# Mutating a minibinder against a putative nickel-responsive regulator from Sutterella

Target sequence: MQRVTLALTDEAAERFERFIRERGYTNRSEAFRDLLRQADAAERLKDEETPCAAVVSYVYNHHERQLAARMTEHQHEHGDVVHSVMHVHLNHEDCLEAIILFGTAKTVGDVANRILAEAGVRHGSVNAIPLEGAAGHKIPAVAAAEALLHAQAHAHGDAHDHDHAHPHEHGHDHQH

Starting minibinder: GPSLVEVALELDDDDDDDEEYLFALDLDESGRITALAAAKKNDSGEYDIDVYVNGKEFKLTASSKDEAIAKIAKVINENQ

All structures and binding outcomes described here were computed rather than measured.

## Leu11Ile and Glu57Tyr

As a result of the binder mutations Leu11Ile and Glu57Tyr, predicted affinity fell below that of the baseline, the best design so far and here the starting one. Leu11, in the binder's first strand, had touched target Gln2 and Val4. Isoleucine kept the backbone hydrogen bond to Gln2 and reached target Ser29, Phe32 and Ala141, while position 57 left target Pro140 for Ala153 and Asp158. The binder shifted, and its Tyr21 and Phe23 lost target Leu148, which may have outweighed the new contacts. Neither mutation was kept.

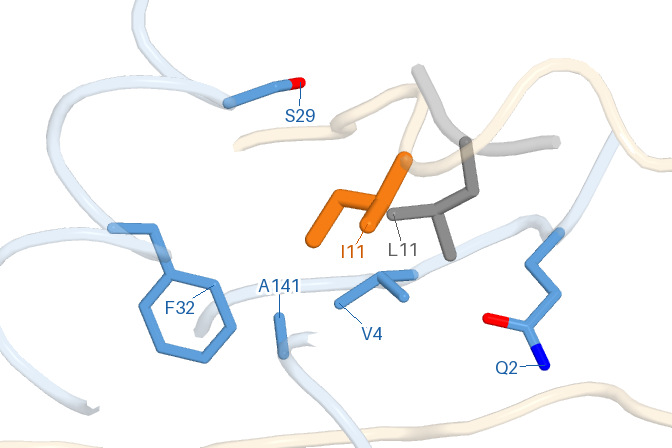
Leu11Ile near target Gln2, Val4, Ser29, Phe32 and Ala141, with the old binder overlaid on the new arrangement (old side chain gray, new orange, target residues blue). In every panel, a dashed line is a polar contact in that particular model; the text goes by what most predictions agree on, which may be fewer bonds.

## Asp26Lys and Ala38Glu

The Asp26Lys and Ala38Glu mutant was predicted to bind far less tightly than the baseline, and no reliable complex emerged. Binder Asp26 had only grazed target Thr9 and Ala12, while Ala38, in the third strand, lay against target Ala144 and Ala145. Glutamate may have been too large and charged for that spot, or lysine unwelcome near target Arg15. Both were discarded.

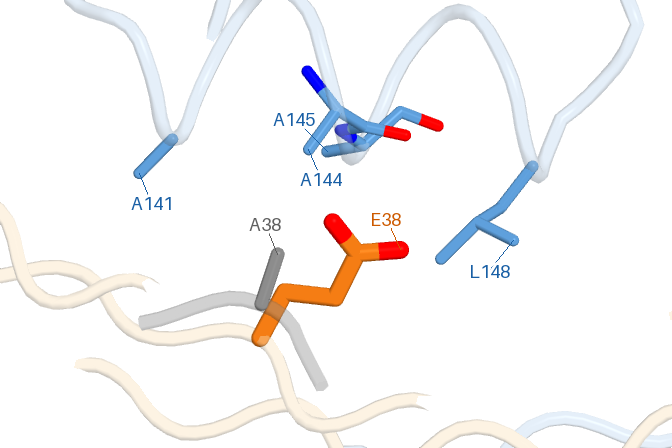
Ala38Glu, overlaid on the baseline complex, near target Ala141, Ala144, Ala145 and Leu148.

## Glu6Ala and Leu27Lys

Compared with the baseline, the binder carrying Glu6Ala and Leu27Lys showed a large predicted loss of affinity and could not be placed with confidence. Binder Glu6 had rested on target Thr5. Leu27, in the second strand, had nestled against target Arg15, Phe16 and Leu35, where a positive charge would plausibly suit neither the arginine nor the hydrophobic residues. The baseline stood.

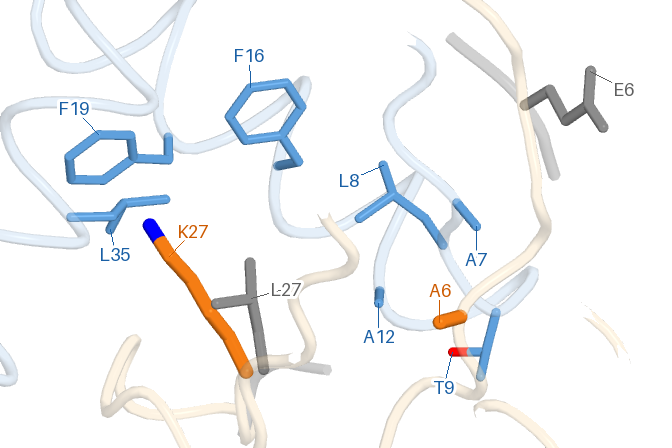
Leu27Lys and Glu6Ala, overlaid on the baseline complex, near target Ala7, Phe16, Phe19 and Leu35.

## Leu27Thr and Glu29Gly

The next mutations were Leu27Thr and Glu29Gly, and the modelled hold on the target became much looser, without a dependable binding position. Threonine is shorter and more polar than leucine, so it probably covered target Phe16 and Leu35 poorly. Glycine also made the binder's loop more flexible where Glu29 had brushed target Arg15. Both replacements of Leu27 pointed toward a need for hydrophobic bulk, though neither came alone and neither was kept.

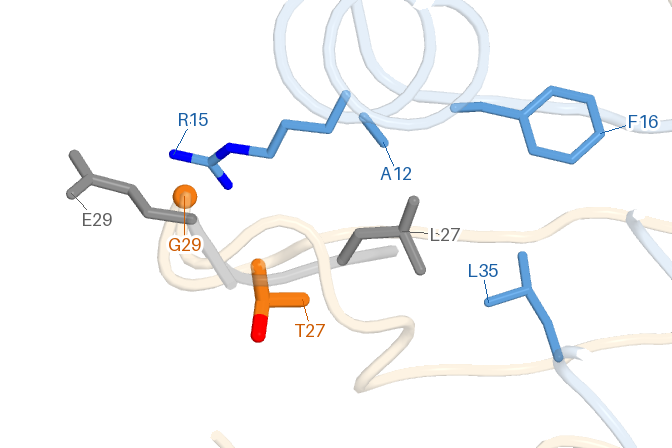
Leu27Thr and Glu29Gly, overlaid on the baseline complex, near target Ala12, Arg15, Phe16 and Leu35.

## Asp14His and Ile33Trp

Asp14His with Ile33Trp was predicted to impair binding severely, leaving the complex unresolved. Both sites lay in binder loops. Asp14 had no consistent partner, whereas Ile33 sat against target Leu35, Leu36 and Ala39. The much larger tryptophan may have crowded this helical surface. The pair was dropped.

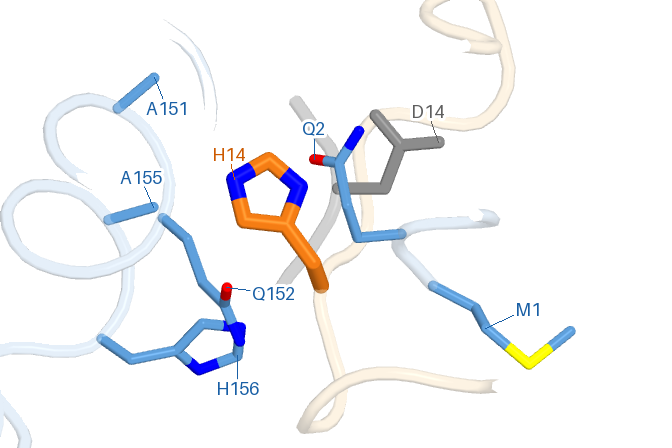
Asp14His with target Met1, Gln2, Ala151 and Gln152.

## Phe23Ile and Leu36Tyr

With Phe23Ile and Leu36Tyr, much of the computed affinity was lost, and no convincing arrangement remained. Binder Phe23 had hydrogen-bonded through its backbone to target Thr5 and Ala7, and its ring met Val4, Leu6, Phe32, Ala145, Leu148 and Leu149. Binder Leu36 adjoined target Phe32, Leu36, Ala141 and Val142. Shrinking one side chain while enlarging the other and adding a hydroxyl likely spoiled this hydrophobic core. Neither was retained.

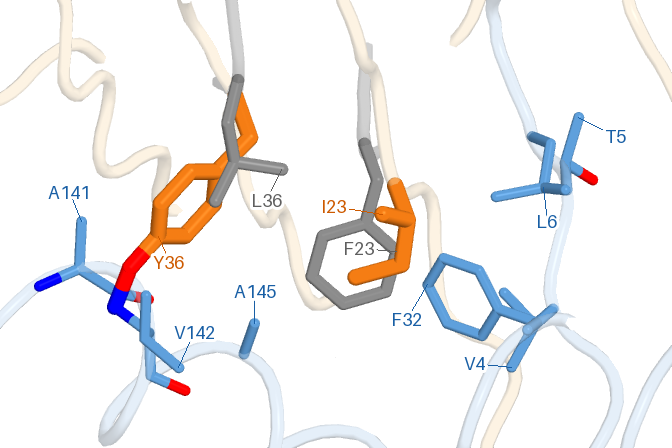
Phe23Ile and Leu36Tyr among target Val4, Leu6, Phe32, Val142 and Ala145.

## Leu22Ser and Asp28Tyr

The Leu22Ser and Asp28Tyr mutant was expected to bind far more weakly than the baseline, and its placement was uncertain. Binder Leu22 had leaned on target Thr5, and the loop residue Asp28 had scarcely reached target Arg15. These modest contacts did not explain so large an effect, although serine may have destabilized the binder's second strand. The baseline was unchanged.

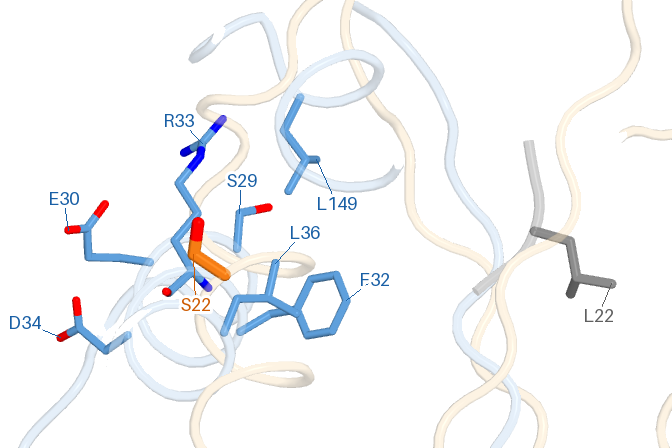
Leu22Ser, overlaid on the baseline complex, with target Ser29, Phe32, Arg33 and Leu36.

## Leu4Phe and Ala38Arg

Relative to the baseline, the binder carrying Leu4Phe and Ala38Arg showed a predicted gain in affinity. Phenylalanine kept the leucine's contacts with target Ala7, Leu8 and Thr9. The binder shifted, and position 38 exchanged target Ala144 and Ala145 for contact with Leu149 and a salt bridge to Glu146. Binder Glu19 also formed a backbone hydrogen bond with target Arg3.

Arginine offers a long nonpolar stem and a positive tip, which may have suited this helix better than the glutamate tried earlier. The two mutations were not separated, and both entered the new baseline.

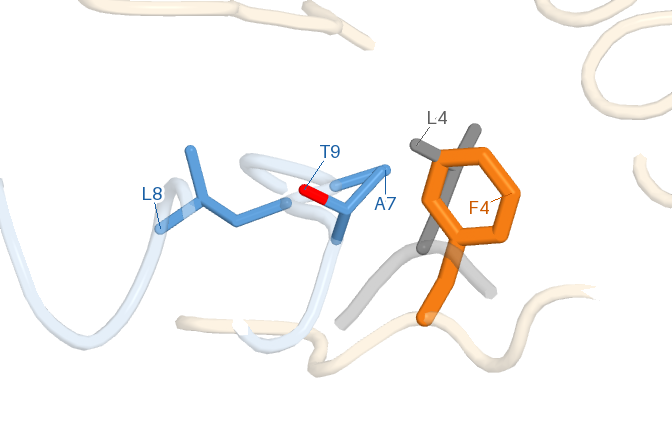
Leu4Phe beside target Ala7, Leu8 and Thr9, with the old binder overlaid on the new arrangement.

## Glu29Asp and Glu78Gly

Glu29Asp and Glu78Gly left the modelled hold neither tighter nor looser. In the current baseline, binder Glu29 formed a salt bridge with target Arg15. Aspartate preserved it and also reached Arg18, so either acid appeared to serve. Position 78, in the binder's helix, made no lasting contact in either form. Neither mutation was adopted.

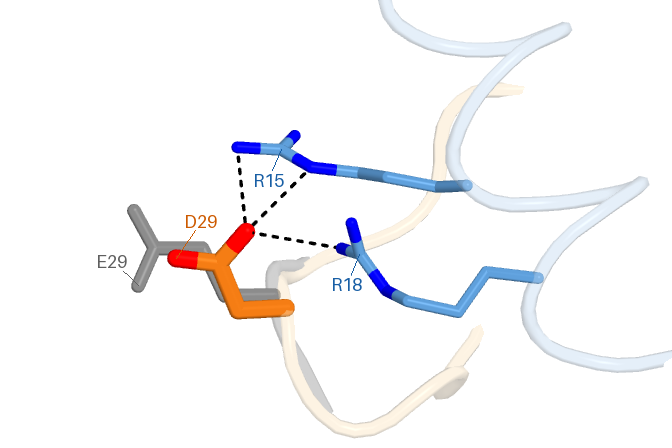
Glu29Asp with target Arg15 and Arg18.

## Tyr21Glu and Lys59His

Tyr21Glu with Lys59His probably made no difference to binding, according to the prediction. Binder Tyr21 had touched target Gln2 and Val142 and paired with the backbone of Arg3 and Thr5. Glutamate kept only the Thr5 bond, while position 59 remained marginal. The ring thus seemed dispensable here, perhaps because binder Leu11 took over the contact with Val142. The baseline was retained.

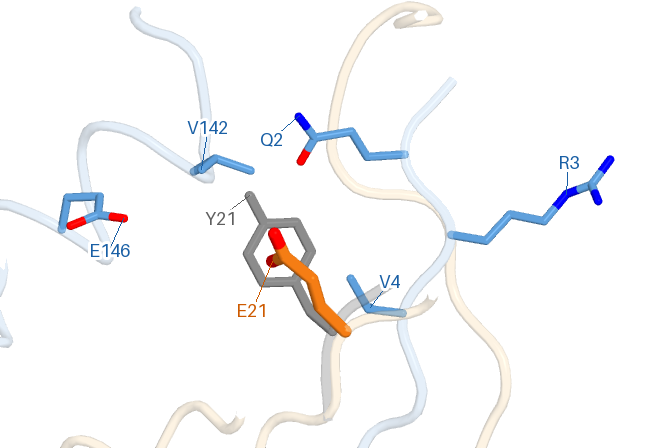
Tyr21Glu near target Gln2, Arg3, Val4 and Val142.

## Val7Tyr and Tyr52Val

As a result of Val7Tyr and Tyr52Val, predicted affinity rose. Binder Val7, in the first strand, had contributed just a backbone hydrogen bond to target Leu6. Tyrosine kept it, lay against target Leu6, Leu8, Phe16, Glu17 and Arg28, and hydrogen-bonded to Glu17. A ring with a hydroxyl seemed well matched to a hydrophobic site with a polar rim. At binder position 52, valine kept target Leu149 but gave up Glu43 and Leu148. Both mutations passed into the baseline.

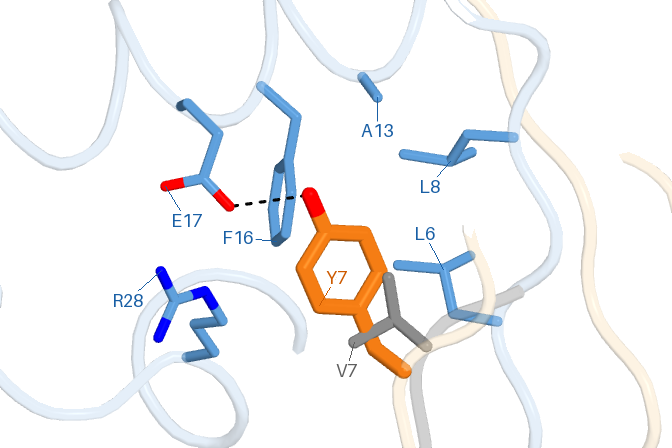
Val7Tyr among target Leu6, Leu8, Phe16, Glu17 and Arg28.

## Arg38Ala and Asp50Tyr

The Arg38Ala and Asp50Tyr mutant bound less tightly than the baseline in the prediction. Alanine lost the salt bridge to target Glu146 and the contact with Leu149, and only skimmed Ala141. As the binder shifted, its position 50 moved from target Leu149 to Ala144 and Leu148. This was consistent with a useful role for Arg38, although the tyrosine could have shared responsibility. Both were rejected.

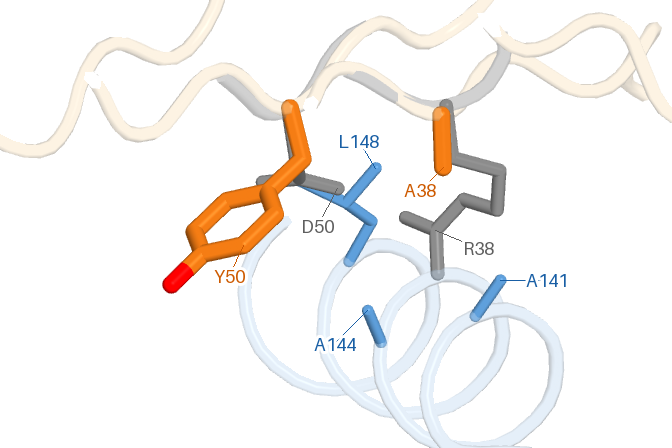
Asp50Tyr and Arg38Ala near target Ala141, Ala144 and Leu148, with the old binder overlaid on the new arrangement.

## Tyr7Arg and Thr61Val

In comparison to the baseline, the binder with Tyr7Arg and Thr61Val showed a computed loss of affinity. Arginine formed a salt bridge with target Glu17, but gave up the side-chain contacts with Leu6, Leu8 and Phe16 and brought a positive charge close to Arg28. Binder position 61 stayed clear of the target. The salt bridge apparently could not replace the ring's hydrophobic fit, and the baseline stood.

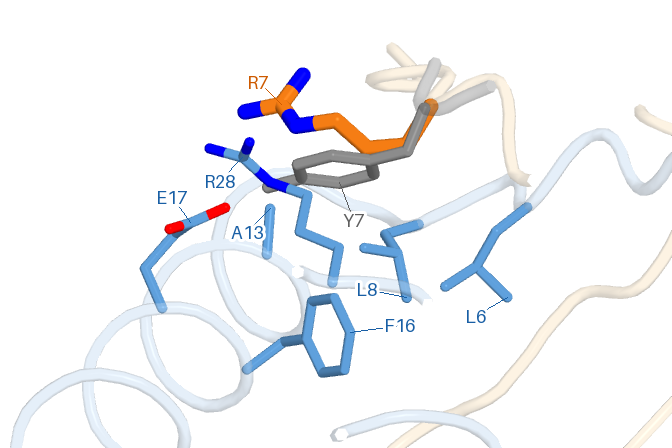
Tyr7Arg among target Leu6, Leu8, Phe16, Glu17 and Arg28.

## Val52Tyr and Lys59Thr

After Val52Tyr and Lys59Thr, the modelled hold was about as tight as before. The restored tyrosine, in the binder's fourth strand, touched target Leu149 as valine had. Threonine lost the lysine's fleeting contacts with target His150 and His168. This suggested that the earlier gain owed more to Tyr7 than to Val52. Neither mutation was carried forward.

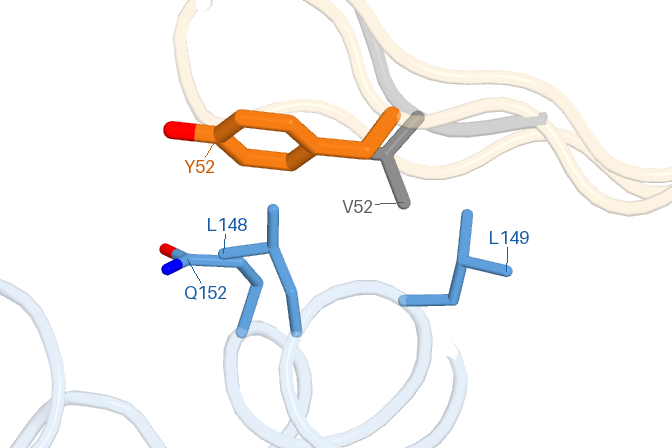
Val52Tyr near target Leu148, Leu149 and Gln152.

## Glu19Leu and Val52Glu

Glu19Leu with Val52Glu was predicted to have little effect on binding. In the binder's loop, leucine lost the backbone bond that Glu19 had made with target Arg3. Glutamate at 52 still reached target Leu149, so that position seemed to tolerate aromatic, aliphatic and acidic side chains. The baseline stayed as it was.

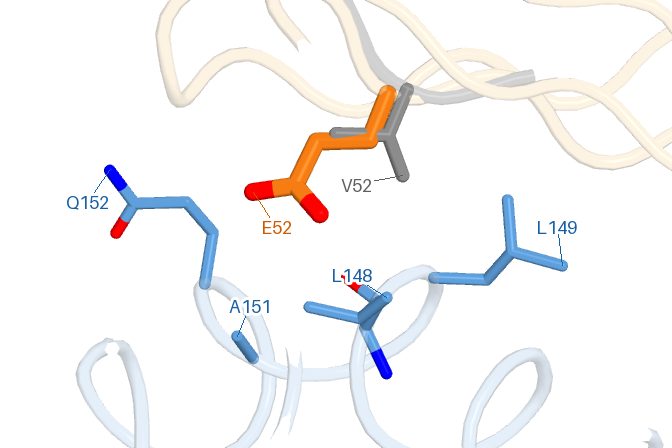
Val52Glu near target Leu148, Leu149, Ala151 and Gln152.

## Asp26Met and Ile69Val

With Asp26Met and Ile69Val, the binder gained predicted affinity. Position 26 traded a salt bridge to target Arg15 for contact with Ala12, while valine in the binder's helix kept the isoleucine's contact with target Ala7. Binder Asp12 and Asp17 gained hydrogen bonds to target Gln2, though nearby bonds to Met1 and Arg3 were lost. Methionine may have covered Ala12 without the charge that lysine had brought to this site, but its contribution was not isolated. The pair became part of the baseline.

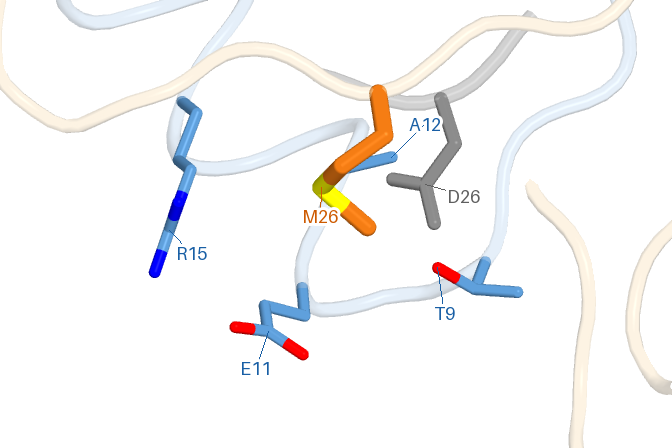
Asp26Met near target Thr9, Glu11, Ala12 and Arg15.

## Asp15Phe and Lys71Leu

The Asp15Phe and Lys71Leu mutant was expected to bind less tightly than the baseline. Binder Asp15 had hydrogen-bonded to the backbone of target Met1, which a phenylalanine side chain cannot do. Binder Asp12 also lost its backbone bond to target Gln2, suggesting a looser end to the strand pairing. Position 71, in the binder's helix, had no steady partner before or after. Both mutations were set aside.

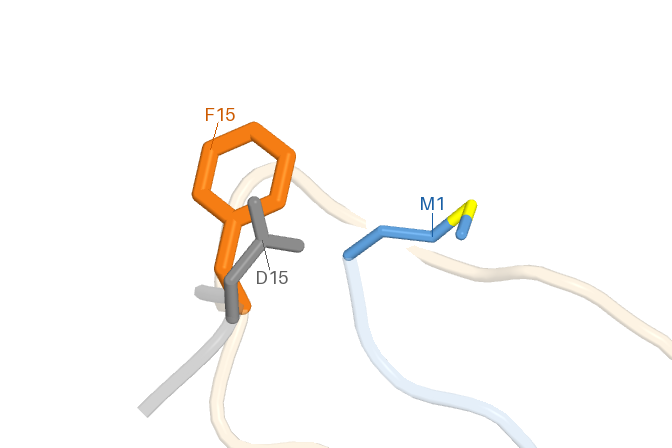
Asp15Phe beside target Met1.

## Leu11Ser and Asp14Pro

Against the baseline, the binder carrying Leu11Ser and Asp14Pro showed a large predicted loss of affinity. Leu11 had met target Val4, Phe32 and Val142 and paired with the backbone of Gln2. Serine merely touched Gln2, and proline lost the aspartate's faint contacts with target Met1 and Gln2. The binder shifted, and its Glu10 and Asp12 lost hydrogen bonds. Removing a hydrophobic anchor was a likely cause, though proline may also have distorted the loop. Neither was kept.

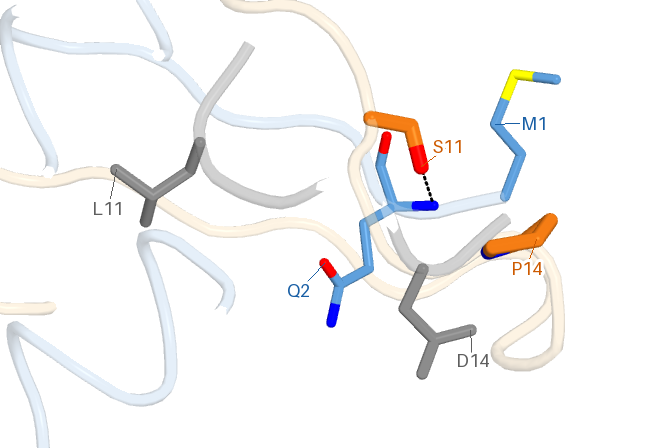
Leu11Ser and Asp14Pro near target Met1 and Gln2, with the old binder overlaid on the new arrangement.

## The resulting design

The best design carried Leu4Phe, Val7Tyr, Asp26Met, Ala38Arg, Tyr52Val and Ile69Val. Its interface was modelled with confidence, and its predicted binding was far better than that of the starting minibinder.

Final sequence: GPSFVEYALELDDDDDDDEEYLFALMLDESGRITALARAKKNDSGEYDIDVVVNGKEFKLTASSKDEAVAKIAKVINENQ

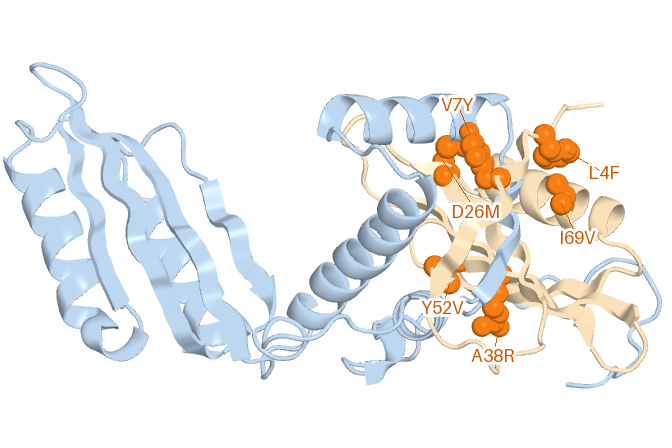
The whole final complex, with the target pale blue, the binder pale orange and the side chains that differ from the start as orange spheres.

## What the target wants from a binder

The predictions favored a binder whose first and second strands paired with the backbone of target Gln2 to Leu8, with hydrophobic side chains covering the surrounding surface. Binder Leu11 and Phe23 met target Val4 and Phe32, Leu27 met Phe16 and Leu35, and Ile33 and Leu36 lay against the target's helices. Mutants that altered the size, branching or polarity of these residues all fared worse, though each carried a second mutation.

At binder position 7, the predictions favored tyrosine, which covered target Leu6, Leu8 and Phe16 while hydrogen-bonding to Glu17. Around the edge they favored arginine at 38 facing target Glu146, an acid at 29 facing Arg15, aspartate at 15 near Met1, and methionine at 26 over Ala12. Binder positions 21, 52 and 59 appeared tolerant.

The changes to avoid, by the same predictions, were polar or charged replacements for the hydrophobic anchors, oversized aromatic residues at binder positions 33 and 36, and positive charges near target Arg15 or Arg28.